# Refining a nanobody against ribosome-binding factor A

Our target was bacterial ribosome-binding factor A: MRRVDEAVRQVIGDAVAGDLKDPRVGFVTVTDVRTSADLRQSRVYVSVLGRSGRPSNQAERETTLEGLRSAHGFLQGRLAGELRLKRTPTLEFLYDETTDRALRVDELIAQEEPS

Our starting nanobody, numbered sequentially along its chain, was: QVQLVESGGGLVQPGGSLRLSCAASGFTSGGVYIYAMGWFRQAPGQGLEAVAAIKLKSGYTYYADSVKGRFTISRDNSKNTLYLQMNSLRAEDTAVYYCAAATSYGGSGYGGFDYWGQGTLVTVSS

Predicted starting complex, target first:
Amino acid sequence: MRRVDEAVRQVIGDAVAGDLKDPRVGFVTVTDVRTSADLRQSRVYVSVLGRSGRPSNQAERETTLEGLRSAHGFLQGRLAGELRLKRTPTLEFLYDETTDRALRVDELIAQEEPS
Amino acid sequence: QVQLVESGGGLVQPGGSLRLSCAASGFTSGGVYIYAMGWFRQAPGQGLEAVAAIKLKSGYTYYADSVKGRFTISRDNSKNTLYLQMNSLRAEDTAVYYCAAATSYGGSGYGGFDYWGQGTLVTVSS
Repeated sequence: MRRVDEAVRQVIGDAVAGDLKDPRVGFVTVTDVRTSADLRQSRVYVSVLGRSGRPSNQAERETTLEGLRSAHGFLQGRLAGELRLKRTPTLEFLYDETTDRALRVDELIAQEEPS
Repeated sequence: QVQLVESGGGLVQPGGSLRLSCAASGFTSGGVYIYAMGWFRQAPGQGLEAVAAIKLKSGYTYYADSVKGRFTISRDNSKNTLYLQMNSLRAEDTAVYYCAAATSYGGSGYGGFDYWGQGTLVTVSS
């Protein structure tokens, strides 16, 4: 289970990062993947860079998810082609809500001391 | 270990130009998968702003509206170096500029931007 989730995360993360041409999909990273025990479904959680380096708003998130969902066949085909799985899971894209409550980029940069 | 080191900041007059550089190292060790790099800035008393970003594989670029047409992001794959060419500089461009890198998976930052440099100061003033 964990090994499959990491493999799906890497392949889908790389495909989303490099291969999608849909302008609705900007700078997106895969934060977590949870694949069912029967390998039929993978839930793919994503984080999206908002404008100005701040947390994305809900409209930006939904636009990104729409772009990812419209690319489902392409992404699933890439997963099938890159991995030698017995059955290629269907993909469900979800926004990772935990990233909204952590202002880590902004707070880390603003509070970083010289070292 | 991933390291990012910015350089090229300084004092420049309005209308002038500067080129920022970001030397990246450690991308090939420790299993880190970097898909994008970018420039962020923070002016005194302001929040962090994404200035420009580029996807390393495709070359796809993003620019903030405030810098579009004046700034150009680019990279040299052979040297693992990111550049920001800043032309037609204005007083409002005064800020500390940070280089950042994003992981394609395993990251927790927004868009995966988990690696940050120390920053380089750009001052646009007469």

Every interface here was generated by a model, and the effects on binding were predicted from those structures rather than measured.

## Step 1: Y33→F, Y110→H, G112→T

We began with Y33→F in CDR1 and Y110→H and G112→T in CDR3, and predicted affinity fell sharply. Binder Y110 had rested against target P55, T99, D100, A102 and L103, hydrogen-bonding to the backbone there, while the other two residues only grazed the target. The variant had no reliable pose. Histidine may have covered that patch poorly, but we couldn't separate the mutations.

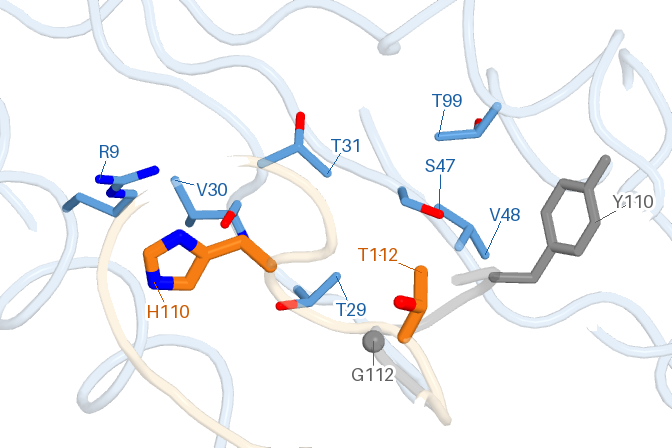
Y110→H and G112→T on the earlier pose near target T29 and S47, with old side chains gray, new ones orange and target residues blue. Throughout, dashed lines are the polar contacts of just the one model drawn; the text goes by what most predictions agree on, which may be fewer bonds.

## Step 2: Y33→T, Y35→F, A53→P, K55→V

Combining Y33→T and Y35→F in CDR1 with A53→P and K55→V in CDR2 ranked far worse than the start. Binder Y35, A53 and K55 had surrounded target F27, with Y35 and K55 also hydrogen-bonding to nearby backbone. Phenylalanine and valine side chains cannot make those bonds, and proline can distort a strand. Any of this might explain why no convincing complex emerged.

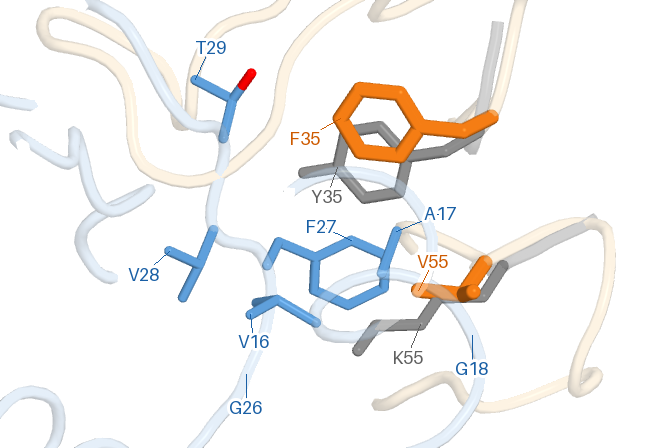
Y35→F and K55→V overlaid on the earlier pose, beside target G26, F27 and V28.

## Step 3: D114→N

With D114→N alone, in CDR3, computed binding went up. Neither residue touched the target steadily. Elsewhere, binder S104 gained packing against target G13, while binder K57 lost its salt bridge to target D19. Removing a negative charge may have helped, but the contacts gave no clear reason. We carried N114 forward.

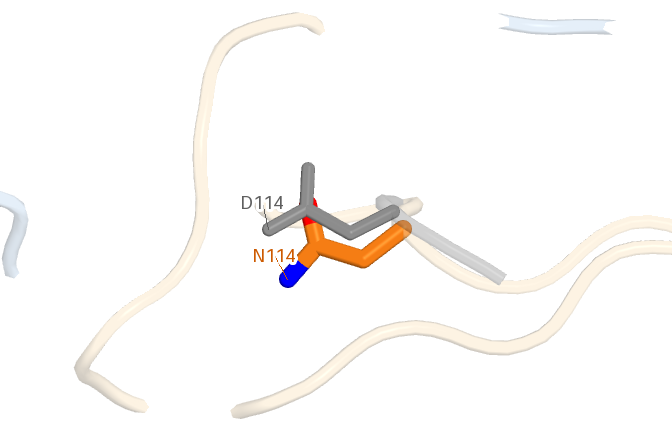
D114→N, with no target residue near enough to draw.

## Step 4: K55→I, S104→H, G111→F

Next came K55→I in CDR2 with S104→H and G111→F in CDR3, a variant much less likely to bind, by the model. Binder K55 had hydrogen-bonded to the backbone of target V16 and G26, which isoleucine's side chain cannot do. Binder S104 and G111 had used their own backbones to hold target strand residues T29, V30 and S47. Without a trustworthy new pose, the cause stayed open.

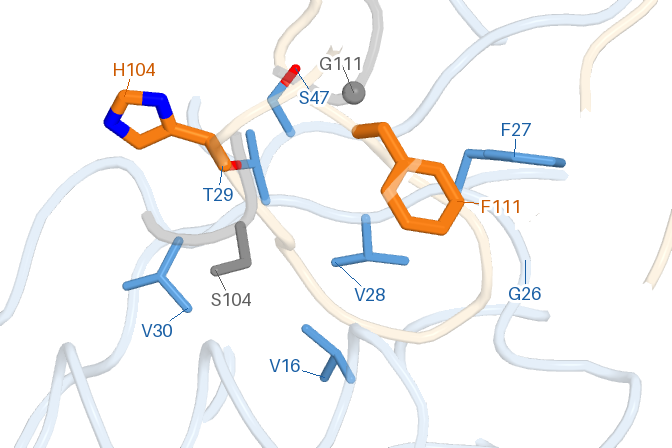
S104→H and G111→F placed on the earlier pose, near target T29, V30 and S47.

## Step 5: G109→P, G111→Q, F113→H

The CDR3 mutations G109→P, G111→Q and F113→H sent computed binding far down. Binder F113 had lain against target F27 and L49, a hydrophobic patch probably less suited to histidine. Replacing both glycines near target S47 may also have reshaped the loop, though the model could not place this variant confidently.

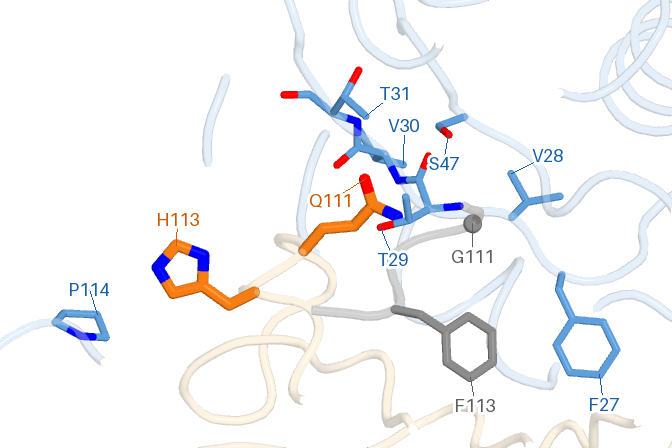
G111→Q and F113→H on the earlier pose, with target F27, T29 and S47.

## Step 6: A36→D, Y105→R, S108→M

We then saw A36→D in CDR1 with Y105→R and S108→M in CDR3, and predicted affinity rose. Binder D36 kept alanine's contact with target F27 and added a hydrogen bond to T29, whose hydroxyl is a natural partner for a carboxylate. Binder R105 gave up tyrosine's packing against target R9 and Q10, and binder M108 only brushed the surface.

The pose also shifted, bringing framework Q46 and A50 into hydrogen bonds with target R54 and G53. The gain could have come from either region. All three mutations joined N114 in the best design so far.

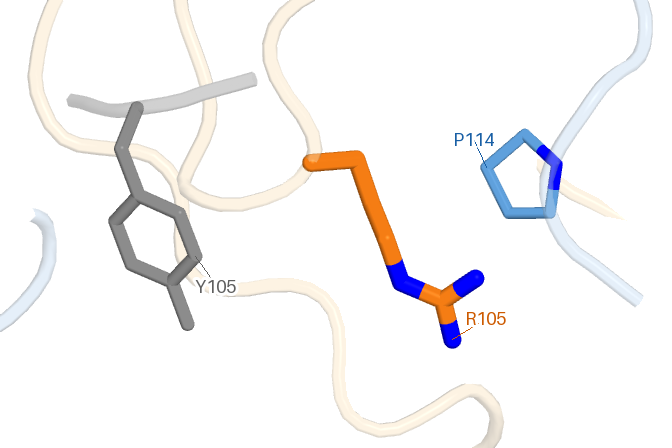
Y105→R near target P114, with the old binder laid onto the new pose.

## Step 7: Y33→N

Y33→N in CDR1 left predicted affinity essentially unchanged. Neither side chain had a steady target partner in this pose, which probably made the ring dispensable here. We kept Y33.

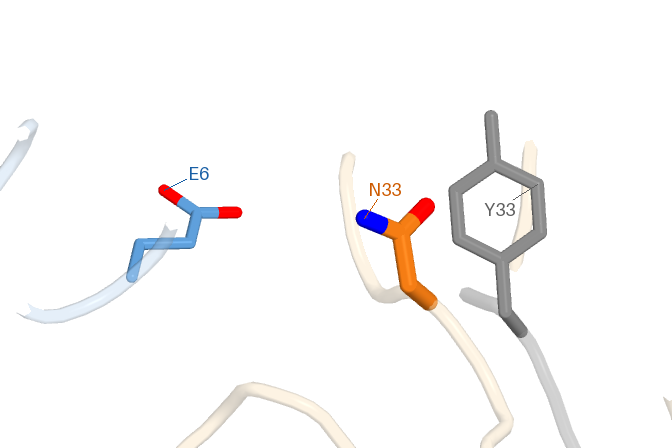
Y33→N, shown with target E6.

## Step 8: K57→R, Y62→F, T103→V

The variant with K57→R and Y62→F in CDR2 and T103→V in CDR3 ranked about level with the best design so far. Binder K57 had sat near the like-charged target R78, whereas arginine leaned on target D14. Binder F62 still covered target F27, L49 and G50, but lacked the hydroxyl that had bonded to the G50 and G53 backbone. Binder position 103 lost its backbone bond to target R9. Gains and losses may have cancelled, and nothing was kept.

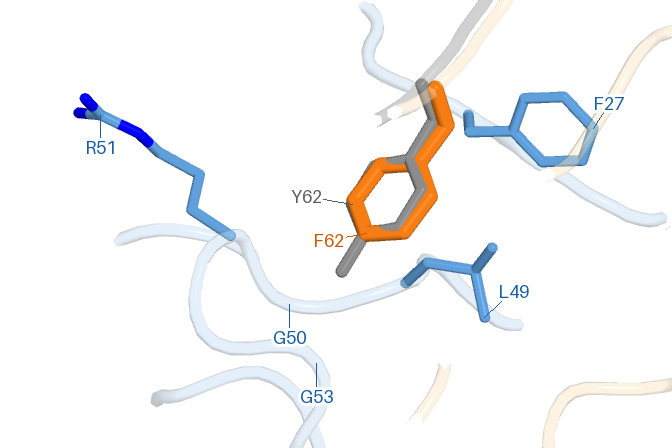
Y62→F beside target F27, L49, G50 and G53.

## Step 9: G30→S

After G30→S in CDR1, computed binding hardly moved. That fitted a position where neither residue consistently reached the target. Glycine stayed.

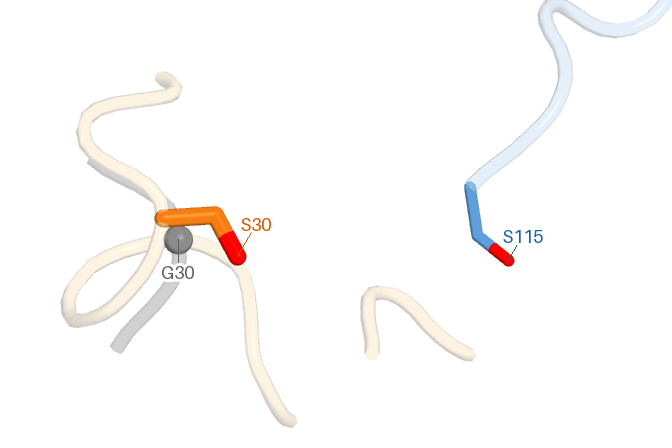
G30→S, shown with target S115.

## Step 10: D36→L, I54→F, M108→F, Y110→V

Spanning all three CDRs, D36→L, I54→F, M108→F and Y110→V were together expected to reduce affinity greatly. Binder L36 still met target F27 but lost the hydrogen bond to T29. Binder V110 lost tyrosine's bond to the target G53 backbone and found no lasting replacement. Both new phenylalanines merely skimmed the target, so the design seemed to surrender polar contacts for little extra packing.

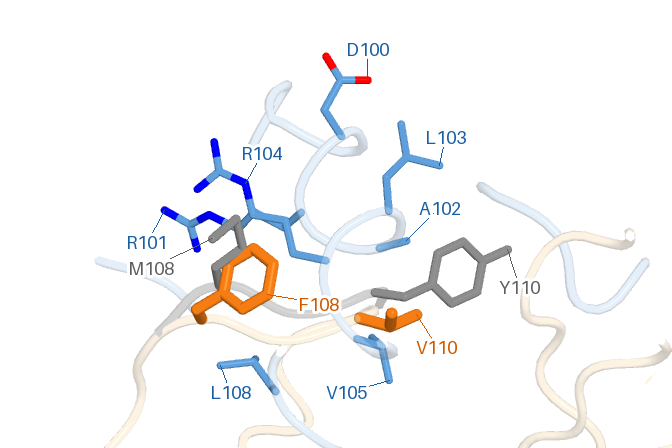
Y110→V and M108→F near target R101, V105 and L108.

## Step 11: G112→L

On its own, G112→L in CDR3 ranked worse. Leucine did pack against target T29, but the pose shifted, and binder Y35, F40 and Q46 lost contacts with target A17, L49 and R54, respectively. The added bulk apparently cost more across the interface than it earned locally.

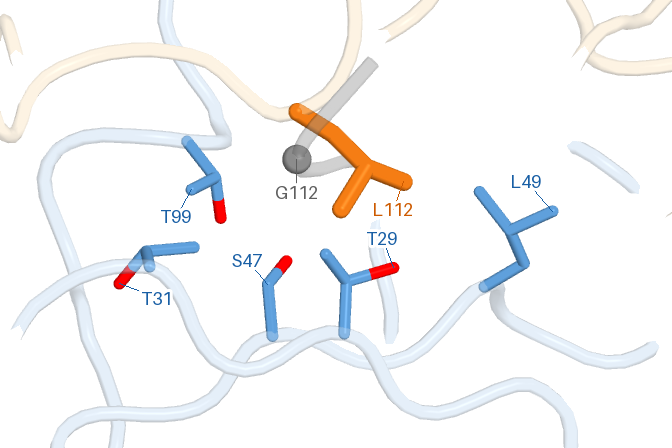
G112→L among target T29, T31, S47 and T99.

## Step 12: D36→Q, K55→L, Y62→F

With D36→Q in CDR1 and K55→L and Y62→F in CDR2, predicted affinity fell steeply. All three original residues had touched target F27 and hydrogen-bonded nearby, and the variant had no dependable pose. Since Y62→F had been tolerated in step 8's combination, suspicion fell more on losing binder D36's bond to target T29 or binder K55's bond to the target V28 backbone.

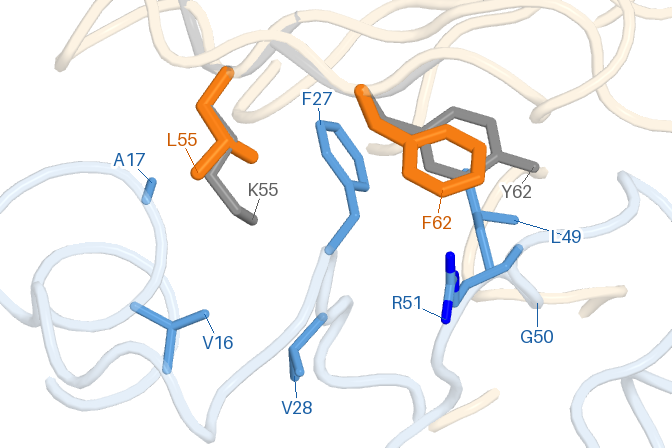
Y62→F and K55→L superimposed on the earlier pose, around target F27, V28 and L49.

## Step 13: A53→Y, I54→W, G111→T

A53→Y and I54→W in CDR2, plus G111→T in CDR3, made binding far less likely, by the model. Binder A53 had fitted against target F27, with I54 just at its edge, so two large rings may have crowded that spot. Binder G111 had been bonded backbone to backbone with target T99. The new placement was too uncertain to tell us more.

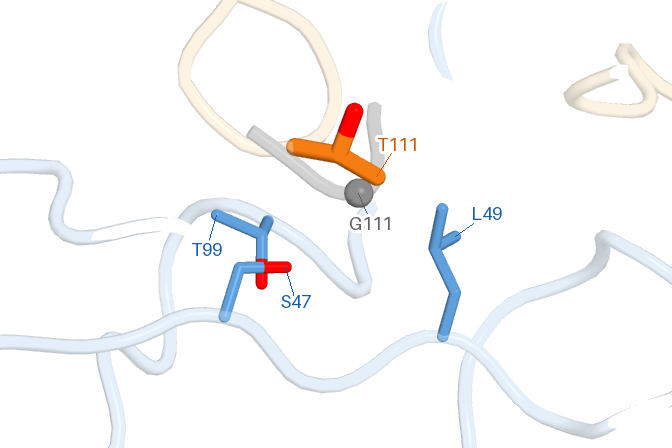
G111→T near target S47, L49 and T99.

## Step 14: I54→F, K55→E, G106→A

When I54→F and K55→E in CDR2 accompanied G106→A in CDR3, computed binding went down sharply. Binder I54 and G106 had made only glancing contact, but K55 had donated a hydrogen bond to the target V28 backbone. Glutamate reverses the charge and cannot replace that donor. This was a plausible cause, though we had neither a reliable pose nor the mutation alone.

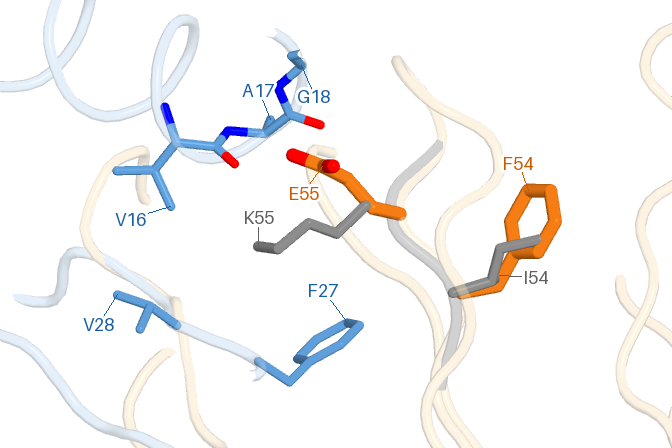
K55→E and I54→F on the earlier pose, beside target A17, F27 and V28.

## Step 15: V32→I, Y35→F, M108→G, G111→I

V32→I and Y35→F in CDR1, with M108→G and G111→I in CDR3, were expected to enhance affinity. Binder I111 kept the backbone bond to target T99, added one to T29, and laid its hydrophobic side chain against S47, L49 and P55. Binder F35 lay along the target helix at Q10, G13 and D14, while binder I32 and G108 made little or no contact.

Isoleucine's packing was the most visible gain, although no variant isolated it. The earlier losses involving position 111 had all included other mutations, so they had never shown that glycine was required. We kept all four changes.

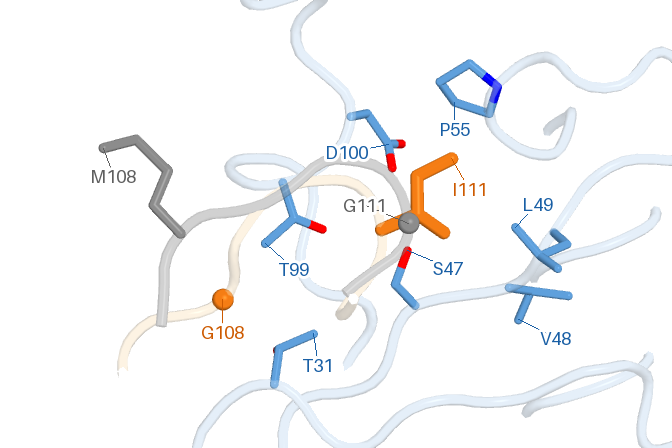
G111→I and M108→G with target S47, L49, P55 and T99.

## The resulting design and the target's preferences

The best design overall came from step 15 and ranked far better than the start, with a confidently predicted interface. It carried V32→I, Y35→F, A36→D, Y105→R, S108→G, G111→I and D114→N.

Its sequence was: QVQLVESGGGLVQPGGSLRLSCAASGFTSGGIYIFDMGWFRQAPGQGLEAVAAIKLKSGYTYYADSVKGRFTISRDNSKNTLYLQMNSLRAEDTAVYYCAAATSRGGGGYIGFNYWGQGTLVTVSS

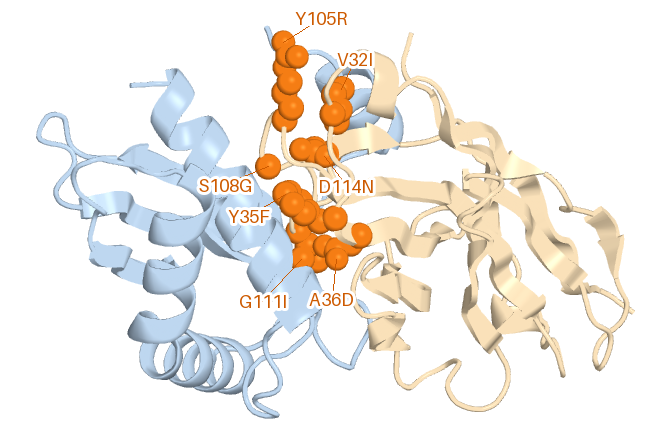
The final complex, with the target pale blue, the binder pale orange and side chains changed from the start as orange spheres.

So what did the predictions favor? First, they favored enclosing target F27 with binder D36, a small A53, K55, and aromatic rings at 60 and 62. Lysine at 55 offered both packing and a hydrogen bond to the target backbone. Second, they favored hydrophobic binder residues at 111 and 113 over target L49, with binder Y110 reaching target P55, R101 and L108. Around this core, binder Y33 and F35 met the target helix near Q10 and D14, and the framework held target G53 and V105. At binder position 114, neutral asparagine was preferred to aspartate.

The predictions argued against leucine's bulk at binder position 112. More tentatively, because these mutations came in groups, they argued against replacing K55 or Y110, enlarging A53, or swapping D36 for leucine or glutamine.